Changing a minibinder against 4-carboxymuconolactone decarboxylase

The target was 4-carboxymuconolactone decarboxylase from Pseudomonadota.

Target sequence: MKSGNELTEYGRTIMEKLEPGLADAVSARLGELDADLPRLITDYAFGAVVGRPGIDLKTREMLTVASLITLGHAQPQLELHMRCAMNVGVTKEELLEIVIQMAIYAGVPACMNAITAYRAALAQSQARQ

Starting binder: SARRERERQQLLGFARFVEEDLPEDDISPGERNFFDMMAPFADYYADQEQAELDAGGDDPERRRYIAILRRLARRLRELARQ

Predicted complex (target, then binder):
Amino acid sequence: MKSGNELTEYGRTIMEKLEPGLADAVSARLGELDADLPRLITDYAFGAVVGRPGIDLKTREMLTVASLITLGHAQPQLELHMRCAMNVGVTKEELLEIVIQMAIYAGVPACMNAITAYRAALAQSQARQ
Amino acid sequence: SARRERERQQLLGFARFVEEDLPEDDISPGERNFFDMMAPFADYYADQEQAELDAGGDDPERRRYIAILRRLARRLRELARQ
């Protein structure tokens, strides 16, 4: 089992692969509420779950995008994870294919809703380059 | 139902995005195909609402929603052909 510091460092590594500055942004935002909250995201979500080797990070981000489209109520997270997906090798064409596929599995309205996050994520990724 | 209200809000949000926020000169071929695929679905949802209007009597909010969906379908077809 990784020690607390090793797990935190691993989680931060994963977060930085997904989006440079993500770990610091989460720490700043959640740390204002409680000093221990950033470690729950860094260690548990990213170090212990997203960082597991059984599925590669590109595939995990494609699954995360599909899950957020299905939920339909987390638009900023959907935008973030579409950017994260592109940062780890998902193409904009592949993202659009995911959006289209969700018409069958999440319903057409959820698919239509996802295109707005897709356009936002593309613009945001271009601005960061 | 909660599902129907969520779907309604998603469709209204997409309609607003298409009308107000979409830059027409920056639409990729994949996005044109997406809009083309979505146009008949906008009509399908309008048809479902029309059937409920016909069955349940006058409902001005439903009439307005149907009109939004029909406009969306027309607009999606226009965007797909640019």

All structures and shifts in binding described here were computed, and none was checked by measurement.

The first variant changed the binder's phenylalanine 14 to tyrosine. Phe14, in the first helix, lay against the target's Met112 and Ile115. Predicted affinity worsened, and the starting design stayed. The variant could not be placed reliably on the target, perhaps because the added hydroxyl had neither room nor a partner in that greasy spot.

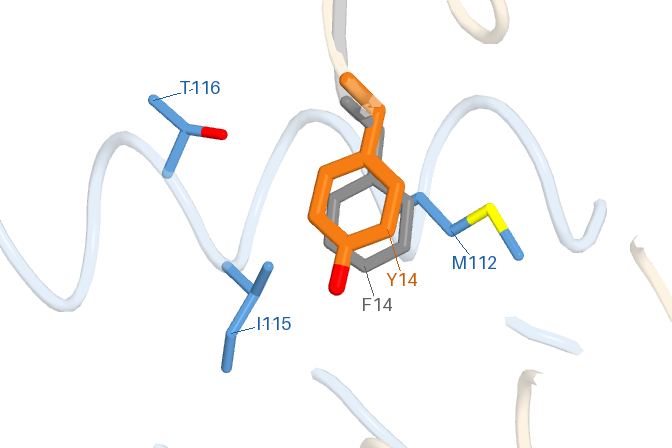
Phenylalanine 14 to tyrosine near Met112, Ile115 and Thr116, with the old side chain gray, the new one orange and target residues blue. Throughout, dashed lines are the polar contacts of just the one model drawn; only those that persist from model to model count as bonds in the text.

Further along that helix, phenylalanine 17, which rested on the target's Thr116 and Arg119, became tryptophan. The affinity prediction went up, making this the best design so far. Trp17 kept both contacts and reached Ile115, although the binder's Leu22 slipped back from Arg119. The larger ring probably covered more of the target helix.

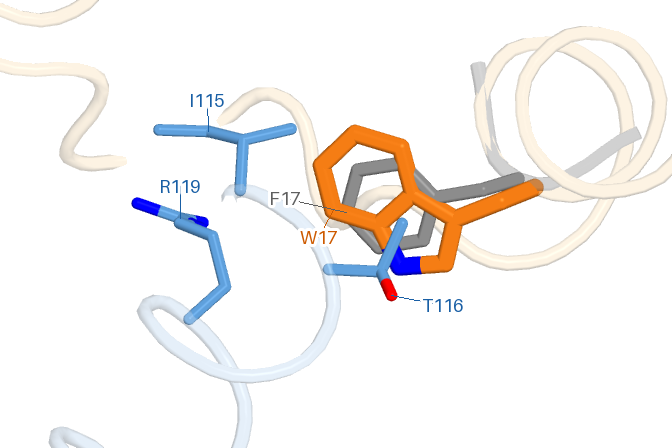
Phenylalanine 17 to tryptophan, with the target's Ile115, Thr116 and Arg119.

In the binder's loop, proline 23 was changed to aspartate. Its backbone had formed a hydrogen bond with the target's Arg119. The modelled complex seemed more tightly bound, and Asp23 was kept. The same bond remained, so the contacts did not explain the gain. A negative charge near the arginine, or a freer loop, may have helped.

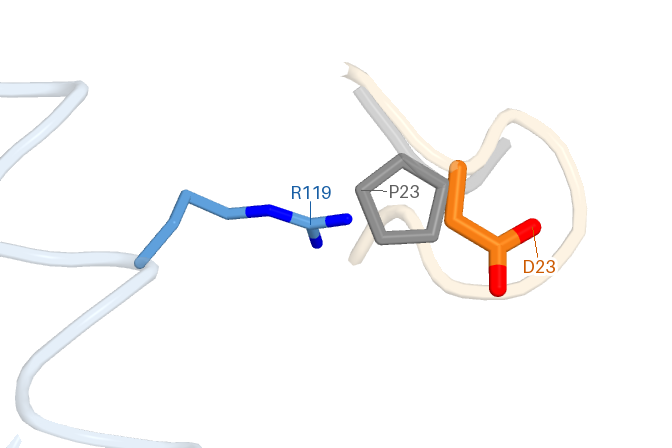
Proline 23 to aspartate, beside the target's Arg119.

Next came glutamine 10 to asparagine with leucine 22 to isoleucine. Gln10, in the first helix, touched the target's Pro109 and Asn113 and hydrogen-bonded to the backbone of Ala110, while Leu22 only grazed Arg119. The pair was predicted to weaken binding and was dropped. Ile22 still grazed the arginine, and Asn10 kept its packing but lost the hydrogen bond, plausibly through being shorter. Either change could have been responsible.

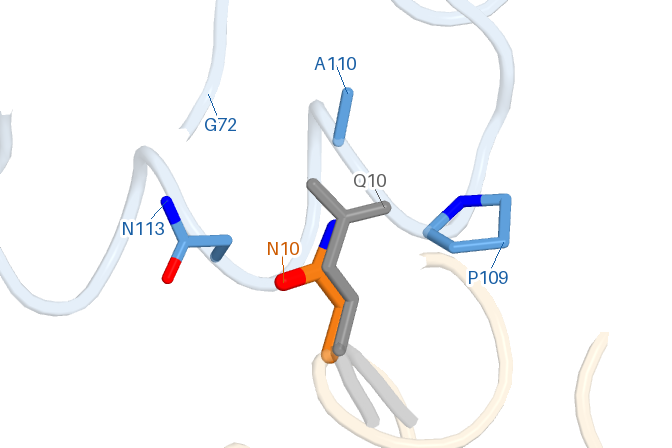
Glutamine 10 to asparagine, with the target's Gly72, Pro109, Ala110 and Asn113.

In the second helix, phenylalanine 34 became tyrosine. Phe34 sat among the target's Val99, Ile100, Cys111 and Ile115. Predicted affinity was about the same, so Phe34 stayed. Tyr34 hydrogen-bonded to the backbone of Cys111 but gave up Val99 and Ile100, and the binder's Gln10 lost its bond to Ala110. Gains and losses may have cancelled.

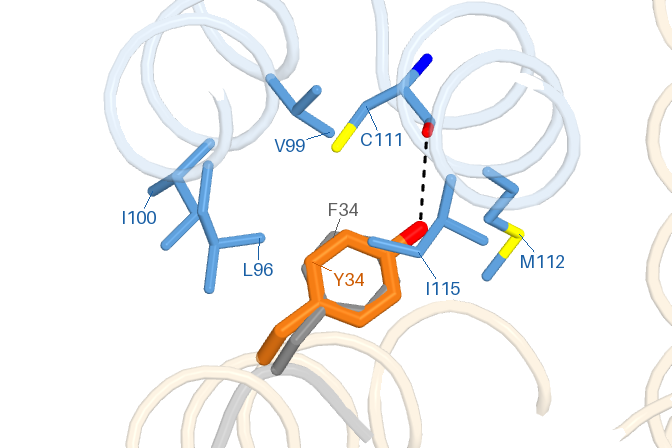
Phenylalanine 34 to tyrosine, among the target's Val99, Ile100, Cys111 and Ile115.

Another variant combined leucine 11 to phenylalanine with phenylalanine 34 to glutamine. Leu11, in the first helix, met the target's Pro109 and Met112, and Phe34 filled the hydrophobic patch around Cys111. The affinity prediction fell sharply, and both changes were discarded. No dependable bound arrangement emerged. A ring may have crowded position 11, and a polar amide may have been a poor substitute for the ring at 34.

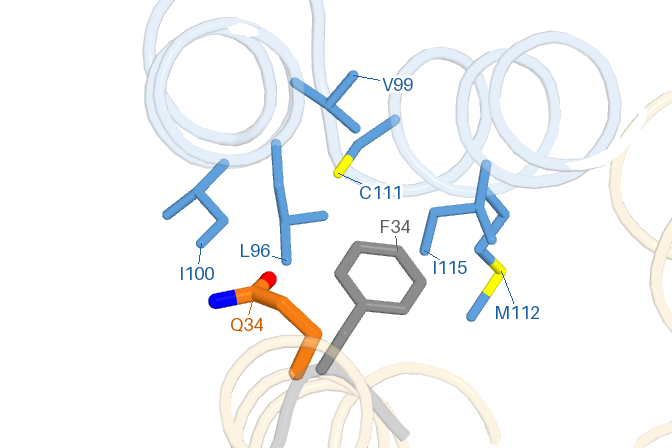
Phenylalanine 34 to glutamine, among the target's Val99, Ile100, Cys111 and Ile115.

Tryptophan 17 to leucine was then paired with methionine 37 to phenylalanine. Trp17 spanned the target's Ile115, Thr116 and Arg119, and Met37, in the second helix, leaned on Ile100. The modelled complex seemed far more loosely bound, so neither was kept. Phe37 still met Ile100, but Leu17 reached only Arg119. The binder's Leu22 returned to that arginine while Asp23 lost its bond to it. Reduced coverage at 17 was a likely contributor.

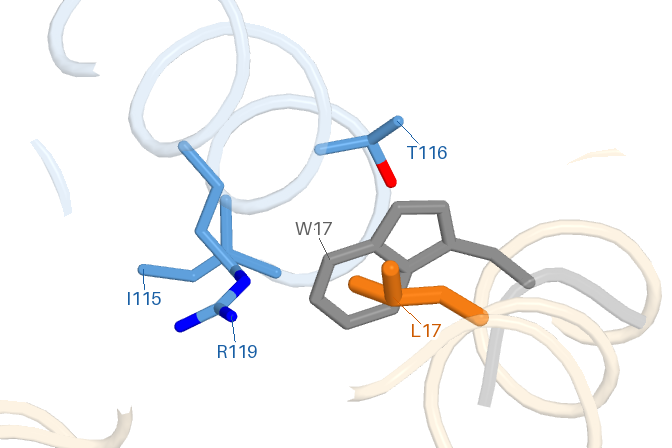
Tryptophan 17 to leucine, with the target's Ile115, Thr116 and Arg119.

Glutamine 10 and glutamate 31 were both changed to aspartate. Gln10 had its packing and its bond to the target's Ala110, while Glu31, in the second helix, touched Tyr118 and formed a salt bridge with Arg119. Binding was predicted to weaken greatly, and the variant was set aside. The salt bridge survived, but the Ala110 bond and Tyr118 contact went, and the binder's Trp17 left Ile115. The shorter side chains apparently lacked reach, and aspartate also tends to destabilize helices.

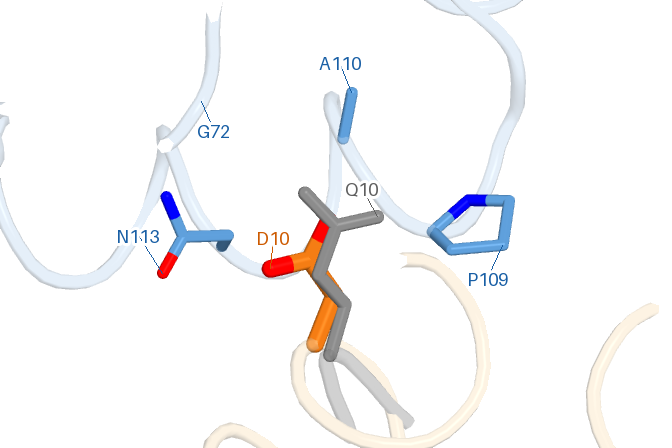
Glutamine 10 to aspartate, with the target's Gly72, Pro109, Ala110 and Asn113.

The next pair was leucine 11 to valine and methionine 37 to leucine. Leu11 had contacted the target's Pro109 and Met112, and Met37 its Ile100. Predicted affinity improved, and both changes joined the best design so far. Val11 kept both partners, Leu37 only brushed Ile100, and the binder's Phe34 lost Ile100. These contacts offered no clear explanation, though more compact side chains may have let the helices settle better.

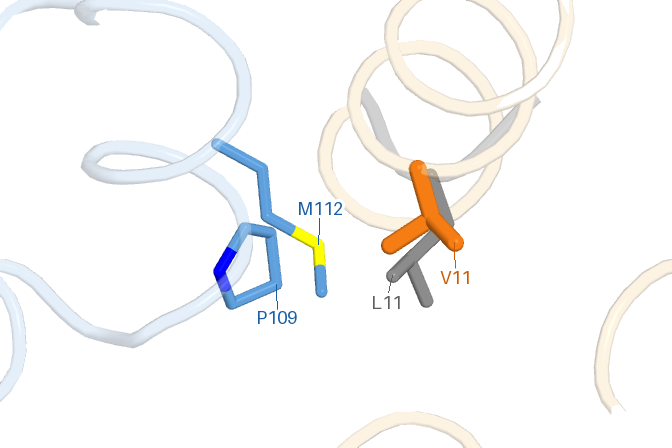
Leucine 11 to valine, against the target's Pro109 and Met112.

Leucine 22 to lysine came with tyrosine 45 to alanine. Leu22 skimmed the target's Arg119, and Tyr45, in the second helix, covered Val108 and Pro109. The affinity prediction dropped steeply, and the pair was left behind. Neither new residue held a lasting contact. The binder's Met38 gained Val108 and Phe41 gained Pro109 and Met112, but Val11 lost Met112 and Asp23 lost its bond to Arg119. Removing the ring and placing a positive charge near the arginine could both have hurt.

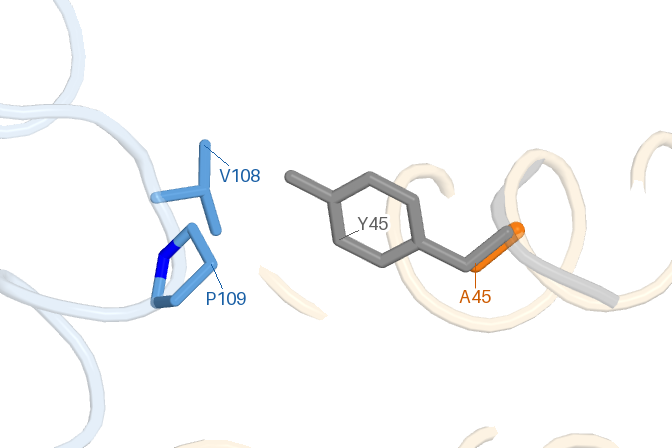
Tyrosine 45 to alanine, beside the target's Val108 and Pro109.

Valine 11 to tyrosine was tried with aspartate 26 to asparagine. Val11 fitted against the target's Pro109 and Met112, and the loop backbone at Asp26 hydrogen-bonded to Arg119. The modelled complex seemed much less tightly bound, and neither change was retained. Its geometry was too uncertain to read. This again suggested little room for a ring at 11, although losing a negative charge near Arg119 might also have mattered.

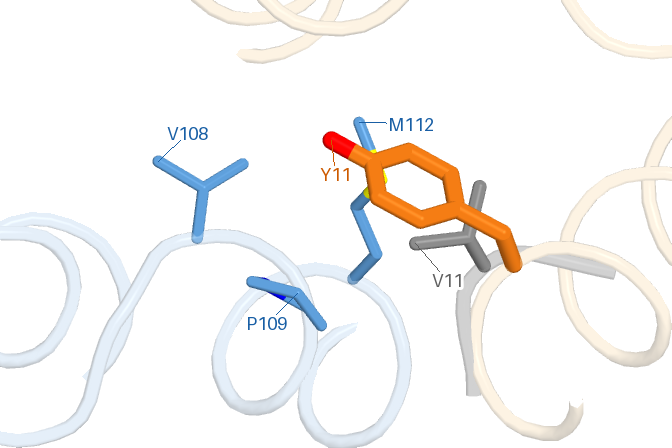
Valine 11 to tyrosine, with the target's Val108, Pro109 and Met112.

Leucine 37 then became glutamate and tyrosine 45 became aspartate. Leu37 had lightly touched the target's Ile100, and Tyr45 had lain over Val108 and Pro109. Together the changes were predicted to weaken binding, so they were not adopted. Neither acid made steady contact, and the binder's Met38 lost Cys111. Charged groups probably preferred water to these nonpolar surfaces.

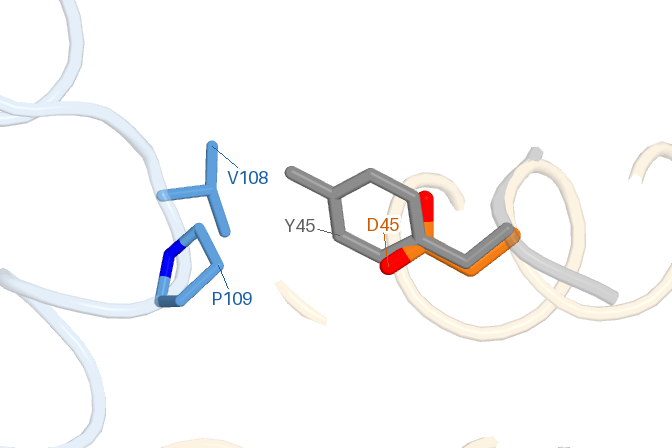
Tyrosine 45 to aspartate, beside the target's Val108 and Pro109.

Early in the first helix, arginine 6, which just reached the target's Leu71, was changed to glutamine. Predicted affinity held about level, and Arg6 stayed. Gln6 formed a hydrogen bond to the backbone of Leu71. At the edge of the interface, such a bond may be worth little more than the bonds to water it replaces.

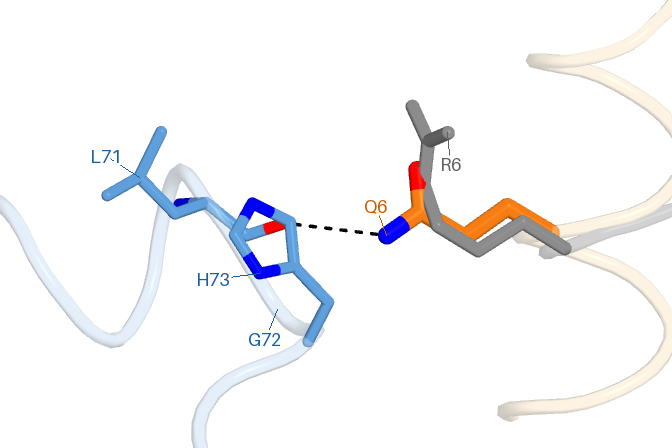
Arginine 6 to glutamine, near the target's Leu71, Gly72 and His73.

Tryptophan 17, still spread over the target's Ile115, Thr116 and Arg119, was changed back to phenylalanine. The affinity prediction went down, so Trp17 remained. Phe17 missed Ile115, and the binder's Asp23 lost its bond to Arg119. Made alone, this reversal supported the idea that the larger ring's reach mattered.

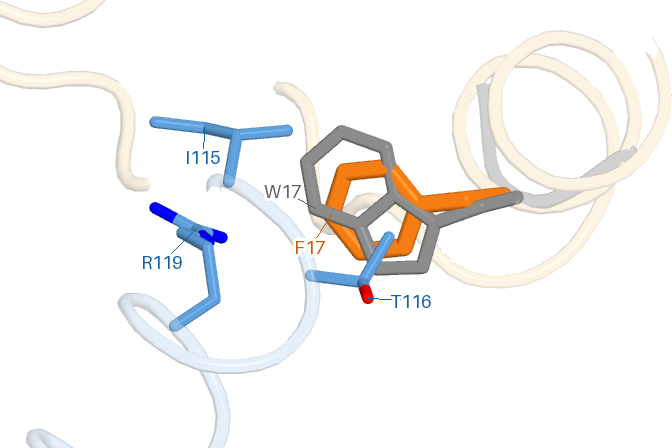
Tryptophan 17 to phenylalanine, with the target's Ile115, Thr116 and Arg119.

Leucine 22 to glutamate was combined with glycine 30 to asparagine. Leu22 had slight contact with the target's Arg119, as did Gly30, in the second helix, with Leu96. The modelled complex seemed far looser, and the variant was dropped. Glu22 found no stable partner despite its charge, and Asn30 merely brushed the target's Glu93 and Leu96. The binder's Asp23 and Asp26 both lost their backbone bonds to Arg119, suggesting that one or both changes had disturbed the loop.

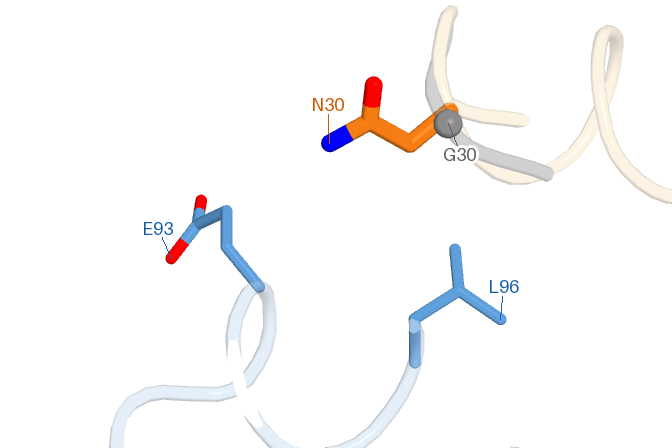
Glycine 30 to asparagine, near the target's Glu93 and Leu96.

Glutamine 10 to phenylalanine was paired with phenylalanine 14 to isoleucine. Gln10 engaged the target's Pro109, Ala110 and Asn113, and Phe14 its Met112 and Ile115. The changes were predicted to weaken binding severely and were discarded. The binder had no trustworthy placement. A bulky ring may have fitted poorly at the partly polar site of 10, while isoleucine may not have matched the flat ring at 14.

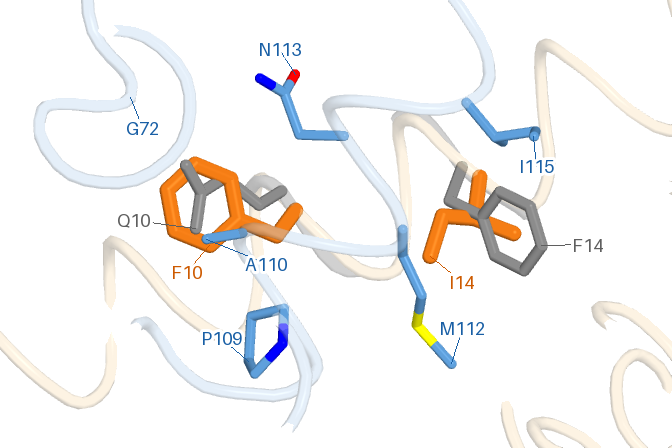
Glutamine 10 to phenylalanine and phenylalanine 14 to isoleucine, laid onto the earlier design's pose near the target's Pro109, Ala110, Met112, Asn113 and Ile115.

In the second helix, methionine 38 became arginine and phenylalanine 41 became leucine. Met38 nestled against the target's Cys111 and Met112, and Phe41 against Val108. Predicted affinity worsened greatly, and both original residues stayed. Again the model could not settle how the proteins met. Burying a charge in this hydrophobic area would probably be costly, and the smaller leucine may have added to the loss.

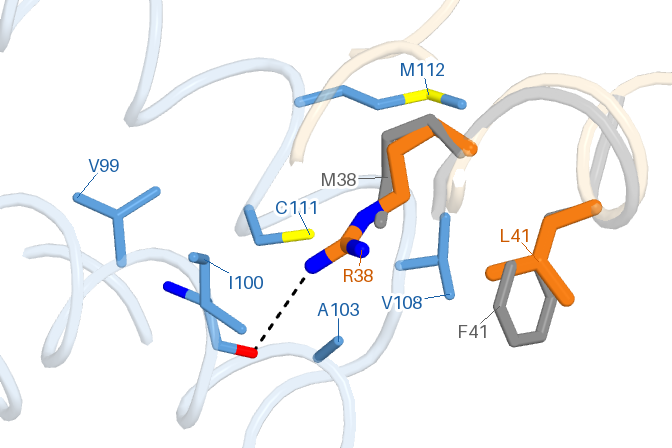
Methionine 38 to arginine and phenylalanine 41 to leucine, with the target's Val108, Cys111 and Met112.

Leucine 22 to phenylalanine was tried with phenylalanine 34 to tyrosine. Leu22 hardly reached the target's Arg119, and Phe34 by now rested on Cys111 and Ile115. The affinity prediction rose, and both changes were kept. Phe22 lay against Arg119, while Tyr34 added Leu96, Ile100 and a hydrogen bond to the Cys111 backbone. In the binder, Gln10 lost its bond to Ala110, Asp26 lost its bond to Arg119, and Glu31 kept only its salt bridge there. Tyr34 alone had made little difference in an earlier design, so the gain could have come from Phe22, from Tyr34 in its new surroundings, or from both.

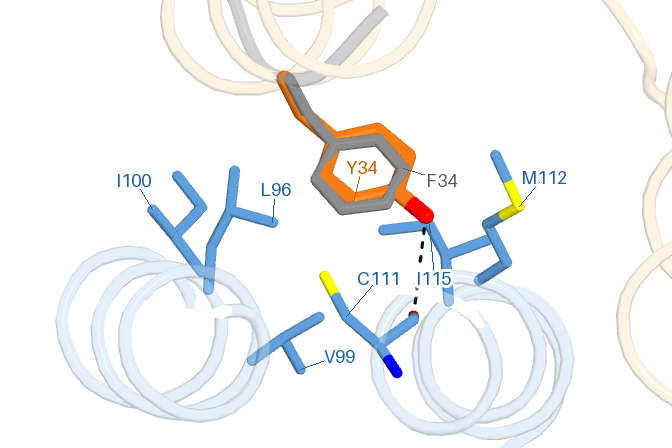
Phenylalanine 34 to tyrosine, among the target's Leu96, Ile100, Cys111 and Ile115.

That variant was the best overall, with a confidently modelled interface and far better predicted binding than the start. It carried Val11, Trp17, Phe22, Asp23, Tyr34 and Leu37.

Final binder: SARRERERQQVLGFARWVEEDFDEDDISPGERNYFDLMAPFADYYADQEQAELDAGGDDPERRRYIAILRRLARRLRELARQ

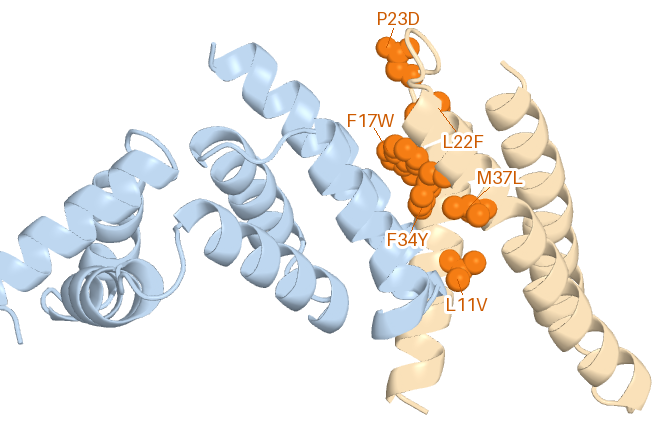
The whole final complex, with the target pale blue, the binder pale orange and side chains that differ from the start as orange spheres.

The predictions favored a binder that covered the target's hydrophobic surface around Ile100, Val108, Pro109, Cys111, Met112 and Ile115. On the binder's first helix, that meant a compact aliphatic residue at 11, phenylalanine at 14 and tryptophan at 17. Glutamine fared best at 10, although its hydrogen bond was absent from the final design. On the second helix, it meant an aromatic ring at 34 and nonpolar or aromatic side chains at 37, 38, 41 and 45. Around the target's Arg119, the favored arrangement was Trp17 and Phe22 against the side chain, a backbone bond from Asp23 and a salt bridge from Glu31.

The predictions argued against tyrosine at 14 and a smaller residue at 17. With less certainty, since these changes came in pairs, they also disfavored rings at 10 or 11, shorter side chains at 10 or 31, losing the ring at 34, 41 or 45, and charges at 22, 37, 38 or 45.